# A minibinder on the strands and helix of IF-3

The binder covers a surface made of several strands, their neighbouring loops and one face of a long helix. That surface belongs to translation initiation factor IF-3 from an Erysipelotrichaceae bacterium, possibly a single domain of it. The binder is a helical protein of 64 residues.

Target sequence: MLYKEDSIINNERPNLRRNNNGDDLVNGDIRFPQVRVIGPNGDQLGIMPRARALQVAETYSLDLVCVAKEANPPVCKILNYGKYRFEMQKKLHDMKKAQKAKEISVKEIQLSPVIGIHDFDTRVKHAQKFLQSGDKVKVTMRFRGRQLSHTEVGLEVVNRFIQAVEEIANVEKQPKLEGKILYCVLASKIKK

Starting binder: MSEEQFELLVLFVDYEVEFFKRHGIDEEISVKIAYKIGLEFSNVSEEEQDEIVEEVVKRRKARQ

Co-folded model of the target and the binder:
Amino acid sequence: MLYKEDSIINNERPNLRRNNNGDDLVNGDIRFPQVRVIGPNGDQLGIMPRARALQVAETYSLDLVCVAKEANPPVCKILNYGKYRFEMQKKLHDMKKAQKAKEISVKEIQLSPVIGIHDFDTRVKHAQKFLQSGDKVKVTMRFRGRQLSHTEVGLEVVNRFIQAVEEIANVEKQPKLEGKILYCVLASKIKK
Amino acid sequence: MSEEQFELLVLFVDYEVEFFKRHGIDEEISVKIAYKIGLEFSNVSEEEQDEIVEEVVKRRKARQ
């Protein structure tokens, strides 16, 4: 008799040992009557019953993982699943982090038609930071009340802003007034 | 290497590529990652590795 006992259901304690290996079929999760086994070094160990495949993996002090469940017979590999899963997850994390760092964002910077010189310079410094990191900048200006009669003043402010960053940015969309909002889009000359 | 060993290694590398693709990694990059990890568990030459990768790519395109 190879089994200790039937599965135990514990309602008082949560089942923290769910073998949730994602989509992987590992060790006892493998239910096929026969499998073809790849050894730890990539060699073929042959076709064998499931129970023998598990025993062979145990003689190596390793795990049995199903890698082709639709093959006939299904194919399993003997490997250290804990180490393998850790390395796979670590590489995945590193690749996602690198991919996120290369994403181009569009950062919004708002200007007033009556912006003072100190606030203007601050906005320019923020735009420069975004553009130097390779991002785009959307410059927006909202007109209120009587300002709508003098949008030329706001356009002058936006053009001055564009000139302040022209060494590191191209104008992707020229300044355009849509309703009460004047906007443009600046693309960085610096590639990510 | 034997044709049987080649087939099994192709299936193993394909399994690893599927893992990375399911998690949002582009297929081209997923093949390169799976190729490097799979080779740590096998004694194959660089030429054999390229053949395995080529066959994996071929099979994955046929499934689209």
């Amino acid at each position: 008799m190879l089994y200790k006992e039937d599965s135990i259901i514990n309602n008082e304690r949560p089942n923290l040992r769910r073998n949730n290996n994602g989509d992987d079929l590992v060790n006892g999760d493998i239910r096929f009557p026969q499998v073809r086994v790849i050894g730890p070094n990539g060699d073929q160990l042959g076709i064998m019953p499931r129970a023998r495949a598990l025993q062979v993996a145990e003689t190596y002090s390793l795990d049995l993982v199903c890698v082709a469940k639709e093959a006939n017979p299904p194919v399993c590999k003997i490997l250290n699943y804990g180490k393998y899963r850790f390395e796979m997850q670590k590489k995945l994390h590193d690749m996602k982090k690198a991919q996120k760092a290369k994403e181009i964002s569009v950062k919004e910077i708002q200007l007033s038609p009556v912006i003072g010189i100190h606030d203007f310079d601050t906005r320019v410094k923020h735009a420069q930071k975004f553009l130097q990191s390779g991002d785009k900048v959307k410059v927006t200006m909202r007109f209120r009340g009587r300002q709508l009669s003098h949008t030329e003043v706001g356009l002058e402010v936006v053009n001055r802003f564009i000139q302040a960053v022209e060494e590191i940015a191209n104008v992707e969309k020229q300044p355009k007034l849509e309703g009460k909002i004047l906007y443009c889009v600046l693309a960085s000359k610096i590639k990510k | 290497m034997s044709e049987e060993q080649f087939e099994l290694l192709v299936l193993f590398v394909d399994y690893e590529v599927e893992f990375f693709k399911r998690h949002g990694i582009d297929e081209e990059i997923s093949v390169k990652i799976a190729y490097k990890i799979g080779l740590e568990f096998s004694n194959v030459s660089e030429e054999e590795q390229d053949e395995i990768v080529e066959e994996v790519v071929k099979r994955r395109k046929a499934r689209q």

All structures here are computed, and so is every verdict on whether a swap strengthens, weakens or preserves binding. Each mutant is made from the incumbent, the best design so far, and compared with it. Swaps are always in the binder.

## Facing the target's helix

Problem: Binder I33, in the second helix, rests against target K91 and M95. True or false: I33M weakens predicted binding.

Solution: False; it barely shifts, and the incumbent stays. Methionine keeps target M95 and loses K91, while binder G24 and D26 gain backbone hydrogen bonds to target Q99. Either greasy side chain seems adequate here.

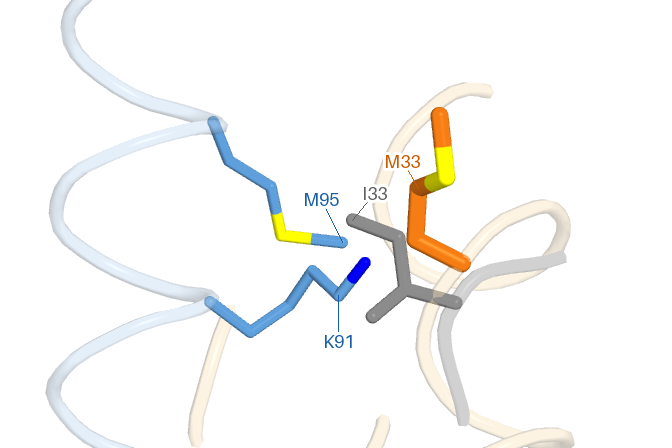
I33M beside target K91 and M95, with the old side chain gray, the new one orange and target residues blue. Here and below, any dashes link polar atoms that lie close in one sampled model; the description keeps to bonds found in a majority of the models.

Problem: Binder F41, at the end of the second helix, leans on target Y84. Could F41M boost affinity?

Solution: No, predicted binding stays level, and the swap is dropped. Methionine finds no lasting partner, which suggests that the phenylalanine's contact contributes little.

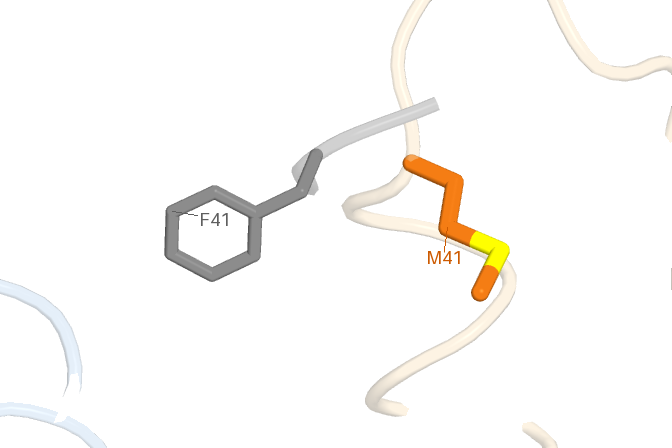
F41M, with the old binder laid onto the new pose and no target residue near enough to draw.

Problem: Binder E16, in the first helix, hydrogen-bonds to target Y84 and lies against Y84 and M88. Binder F41 also touches Y84. Tell me plainly: do E16N and F41Y together help or harm?

Solution: They help greatly in the prediction, and this mutant becomes the incumbent. N16 keeps the glutamate's contacts without its charge. Y41 sits against target L79 and Y84 and hydrogen-bonds to E87 and the Y84 backbone, with a further backbone-mediated bond to K77. A ring tipped with a hydroxyl plausibly suits this partly greasy, partly polar spot, but the credit cannot be divided between the swaps.

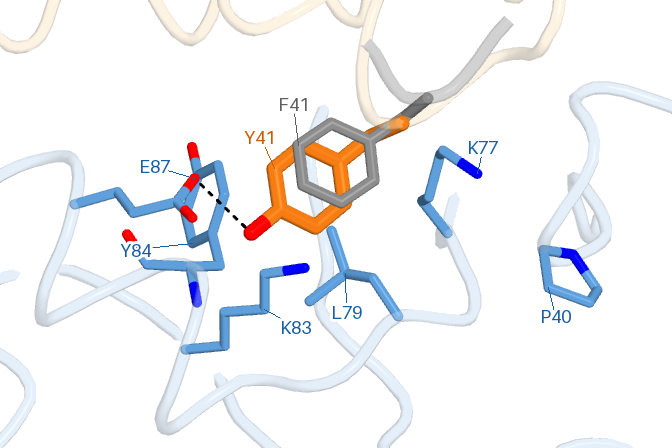
F41Y among target K77, L79, K83, Y84 and E87.

## Along the binder's first helix

Problem: Binder F12 nestles among target V67, K77, L79 and Y84. True or false: F12L weakens predicted binding.

Solution: True, by a wide margin, so F12 stays. Leucine holds target V67 and K77 but misses L79 and Y84. Spanning the gap from strands to helix probably takes the broader ring.

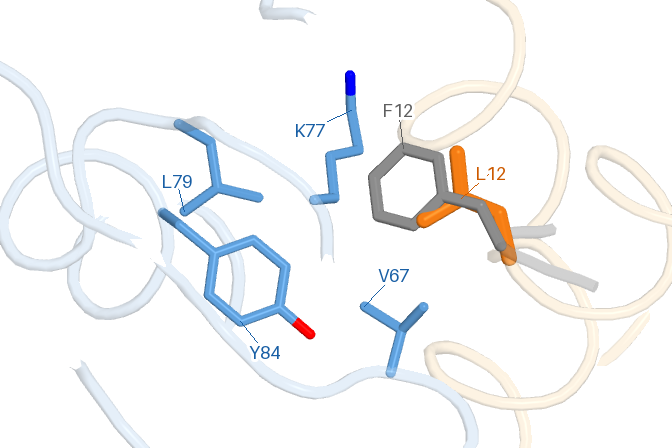
F12L with target V67, K77, L79 and Y84.

Problem: Binder H23, at the end of the first helix, lies against target L92. Could H23L boost affinity?

Solution: No, predicted binding falls sharply, and the swap is discarded. Leucine only grazes target L92, and binder F19 loses its hold on that residue too. The flat histidine ring may fit this edge in a way that extra greasiness cannot replace.

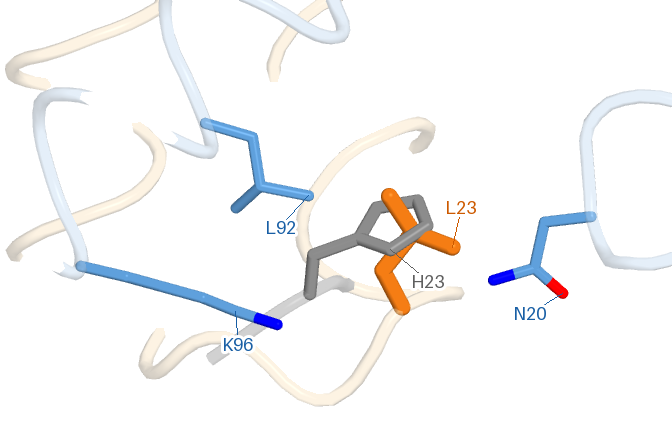
H23L near target N20, L92 and K96.

Problem: Binder F12 contacts the hydrophobic target residues V67, L79 and Y84, along with K77. Does F12E help or harm?

Solution: It harms predicted binding, and the incumbent stands. Glutamate forms a salt bridge with target K77 but gives up the other three. The charge pair may soften the loss, which is milder than with leucine, yet it apparently cannot stand in for the ring.

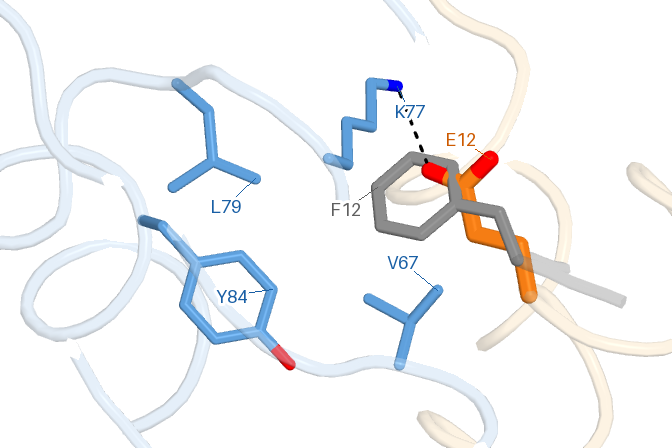
F12E with target V67, K77, L79 and Y84.

Problem: Binder L8 lies across target R36, I38, Q44 and V75. True or false: L8M weakens predicted binding.

Solution: False; the modelled binding grows stronger, and M8 joins the incumbent. Methionine retains all those partners and adds target V37, while binder N43 gains a backbone hydrogen bond with target N41. A longer, unbranched chain probably settles better onto the strands.

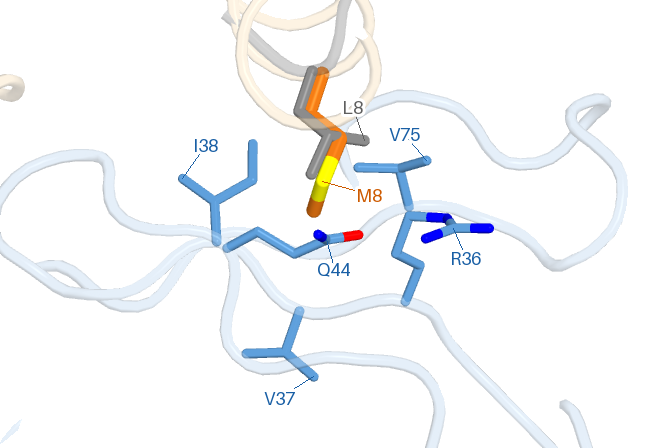
L8M over target R36, V37, I38, Q44 and V75.

Problem: Binder M8 covers target R36, V37, I38, Q44 and V75. Binder H23 touches target L92 and makes a backbone hydrogen bond with K96. Could M8I with H23N boost affinity?

Solution: No, the pair is predicted to bind far more weakly and is set aside. I8 loses target V37, while N23 keeps the histidine's contacts. So small a change hardly explains the drop, and neither swap can be singled out.

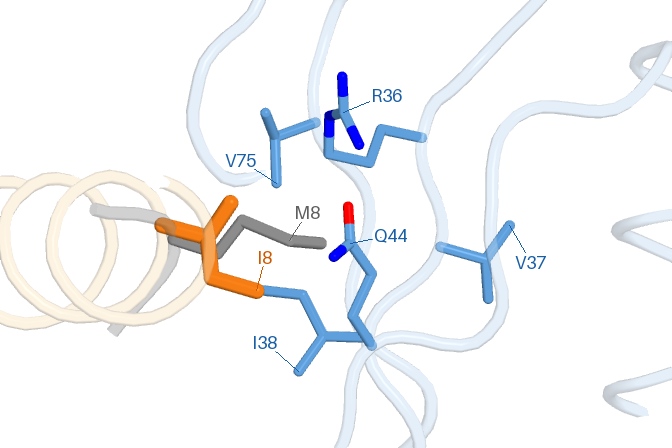
M8I over target R36, V37, I38, Q44 and V75.

Problem: Binder F12 sits among target V67, K77, L79 and Y84, and binder F20 against target M88, K91 and L92. Do F12L and F20I together help or harm?

Solution: They do severe harm in the prediction, and neither is kept. The mutant cannot be placed reliably on the target, so its contacts are unknown. F12L is very costly alone, which leaves the effect of F20I open.

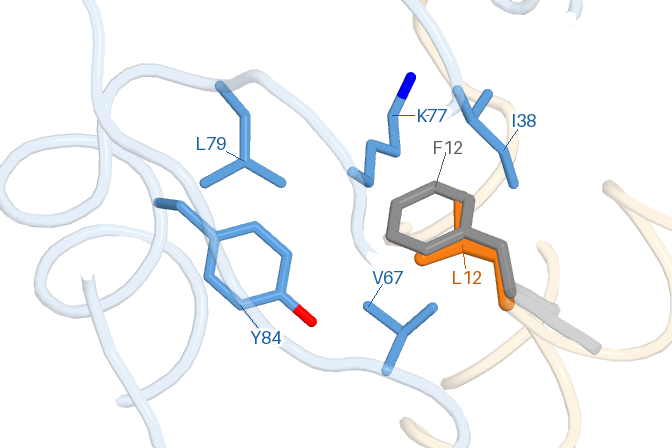
F12L with target I38, V67, K77, L79 and Y84.

Problem: Binder F19 lies over target M88 and L92. True or false: F19I weakens predicted binding.

Solution: True, and F19 remains. Isoleucine reaches only target M88, and binder I25 also parts from L92. The shorter, branched side chain likely leaves this hydrophobic stretch of helix less well covered.

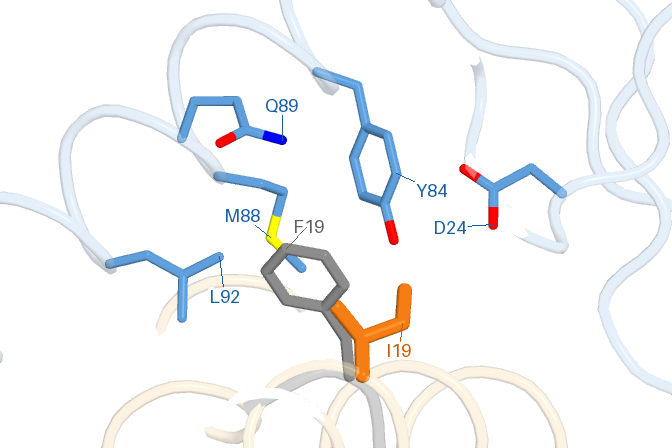
F19I near target D24, Y84, M88 and L92.

## The loop after the second helix, and the first helix's middle

Problem: Binder S42, in the loop after the second helix, just brushes target N41, G42 and K77. Could S42Q boost affinity?

Solution: No, the model shows a large loss, and the serine stays. Glutamine hydrogen-bonds to the backbone of target P40 and G42, but binder Y41 loses its bond with K77 and its packing against L79 and Y84. The longer side chain seems to win its bonds by dislodging its neighbour.

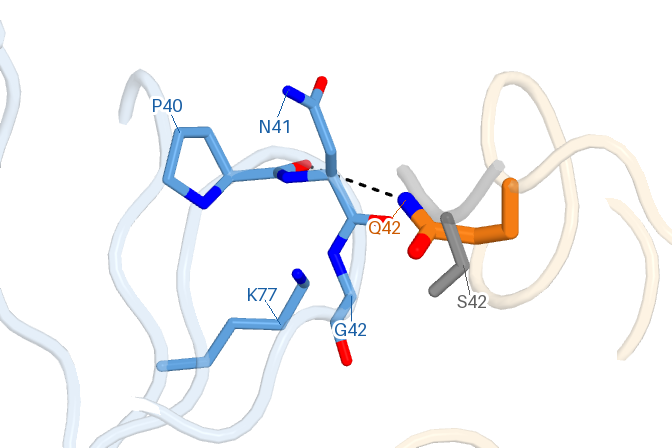
S42Q beside target P40, N41, G42 and K77.

Problem: Binder Y15 hydrogen-bonds to target D24 and rests on V67. Binder N16 hydrogen-bonds to target Y84 and touches M88. Do Y15G and N16S together help or harm?

Solution: They harm predicted binding badly and are not adopted. G15 scarcely meets target V67, S16 has no stable contact, and binder F12 slips off L79 and Y84. The pair probably hollows out the interface, and glycine may also loosen the helix.

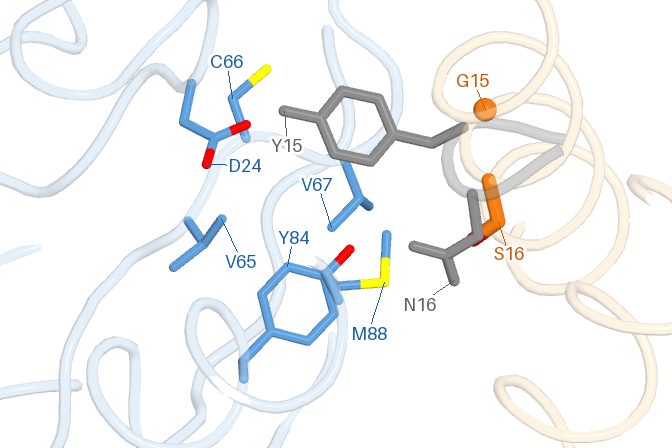
Y15G and N16S with target D24, V67, Y84 and M88.

Problem: Binder L11 contacts target A68 and V75, and binder F19 contacts target M88 and L92. True or false: L11M with F19R weakens predicted binding.

Solution: True, greatly, so the incumbent holds. M11 adds target A71, while R19 forms a salt bridge with D24 and keeps M88. As with F19I, both position 19 and binder I25 lose target L92. That is a plausible cause, though L11M may share the blame.

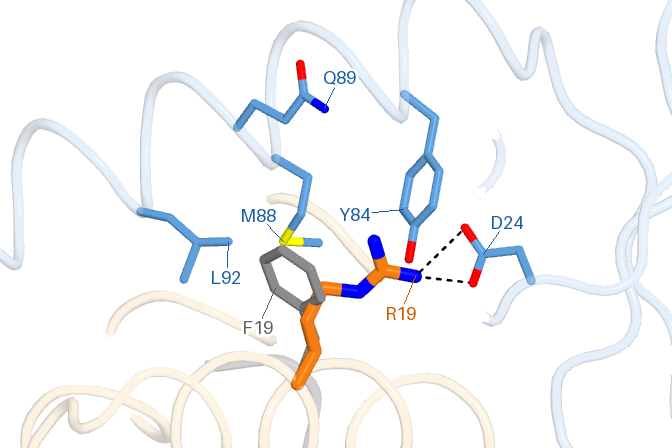
F19R near target D24, Y84, M88 and L92.

Problem: Binder F12 fills the space among target V67, K77, L79 and Y84, while binder S42 skims target N41, G42 and K77. Could F12M with S42K boost affinity?

Solution: No, computed binding is much weaker, and both are dropped. M12 loses target L79, as the other replacements there do, and K42 finds no steady partner. Both positions also suffer when changed alone, so either swap could be responsible.

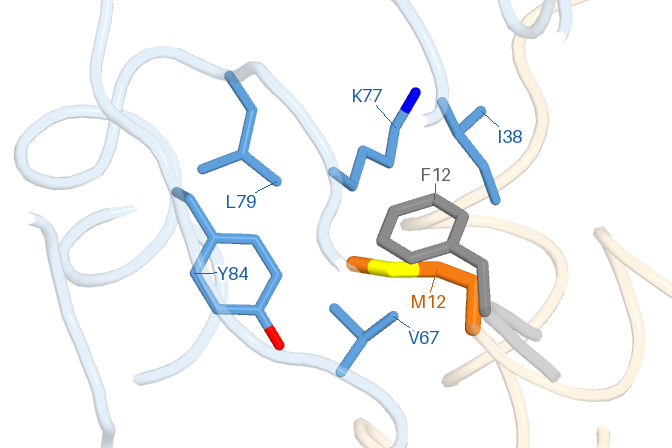
F12M with target I38, V67, K77, L79 and Y84.

## From the target's helix to its G42 loop

Problem: Binder F20 presses on target M88, K91 and L92. Binder Y41 lies against target L79 and Y84, with hydrogen bonds to E87 and, through backbone, K77. Do F20V and Y41L together help or harm?

Solution: They harm predicted binding heavily, and the incumbent is unchanged. No trustworthy bound arrangement emerges. Losing two aromatic side chains may remove too much contact surface, but their shares are unknown.

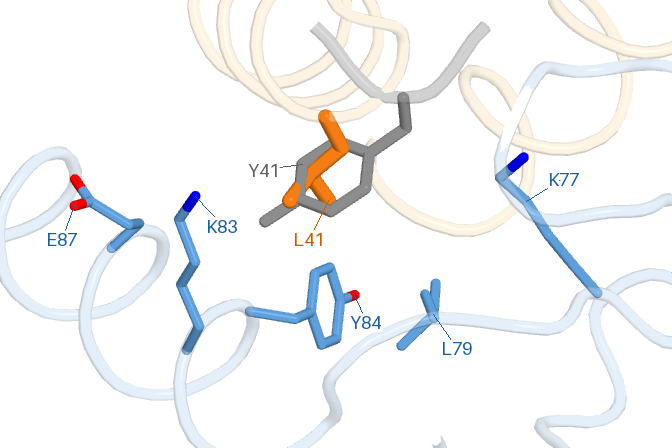
Y41L with target K77, L79, K83, Y84 and E87.

Problem: Binder Q5, early in the first helix, hydrogen-bonds to the backbone of target G42. Binder Y41 engages target K77, L79, Y84 and E87. True or false: Q5M with Y41L weakens predicted binding.

Solution: True, and steeply, so neither carries forward. M5 trades the hydrogen bond for simple contact with target G42. L41 only skims its surroundings, and binder N43 lets go of target N41. Lost polar anchoring at either position could account for the decline.

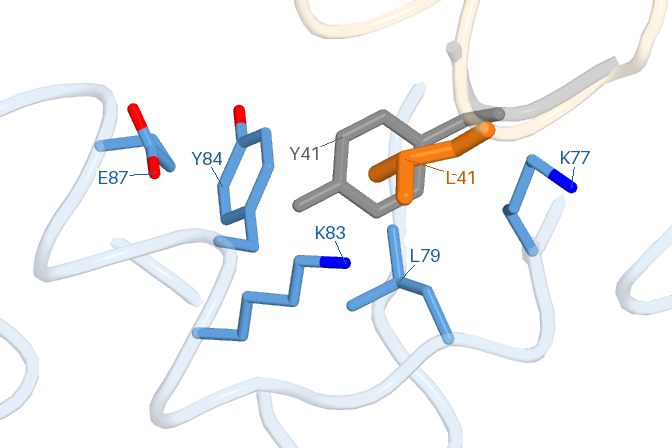
Y41L, from the mutant also carrying Q5M, with target K77, L79, K83, Y84 and E87.

Problem: Binder L9, in the first helix, makes only glancing contact with target I38 and G42. Could L9Y boost affinity?

Solution: No, predicted binding drops a long way, and L9 stays. Tyrosine lies against target G42 and hydrogen-bonds to its backbone, while binder N43 stops packing against target N41. These contacts do not explain so large a loss.

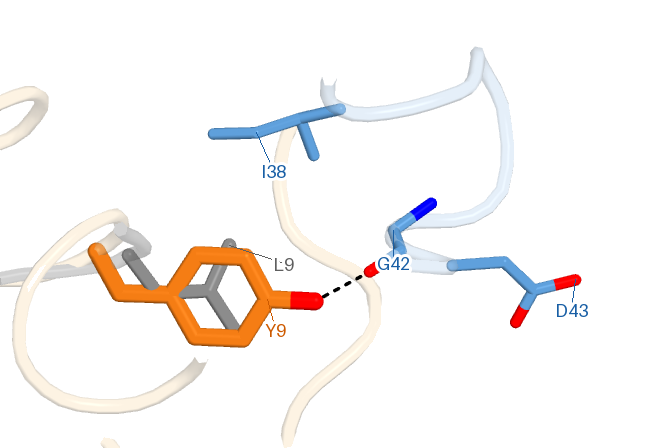
L9Y beside target I38, G42 and D43.

## The whole interface

The best design carries L8M, E16N and F41Y, and is predicted to bind far better than the start, with a confidently modelled interface.

Final binder: MSEEQFEMLVLFVDYNVEFFKRHGIDEEISVKIAYKIGLEYSNVSEEEQDEIVEEVVKRRKARQ

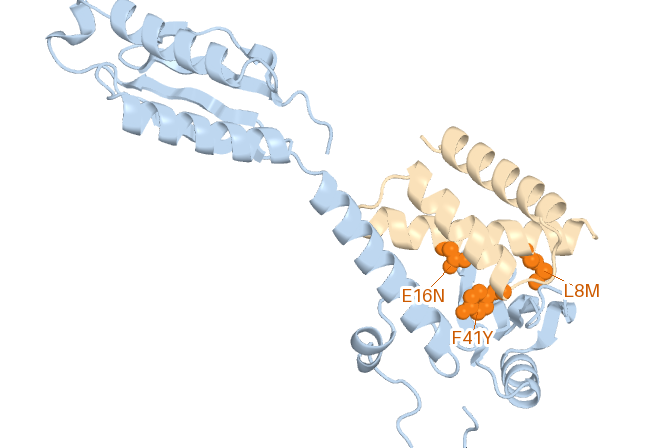
The final complex, with the target pale blue, the binder pale orange and the side chains that differ from the start as orange spheres.

The predictions favor a continuous strip of large, mostly hydrophobic side chains along the binder's first helix. Methionine at 8 suits the target's strands around V37 and I38. Phenylalanine at 12 links target V67 to L79 and Y84, and phenylalanine at 19 covers target M88 and L92, with histidine preferred at 23. Binder Y15 and F20 look worth keeping, although they are only ever changed alongside other residues.

Around target Y84, the predictions favor asparagine at binder 16 together with tyrosine at 41, combining packing with hydrogen bonds. Binder position 33 accepts isoleucine or methionine, while 42 does best as a small serine and 9 as leucine.

They disfavor shrinking the first helix's aromatic residues, trading their packing for salt bridges, and adding bulk beside the target's G42 loop. On this surface, a new polar contact is not predicted to pay when it costs the packing against target L79, Y84 or L92.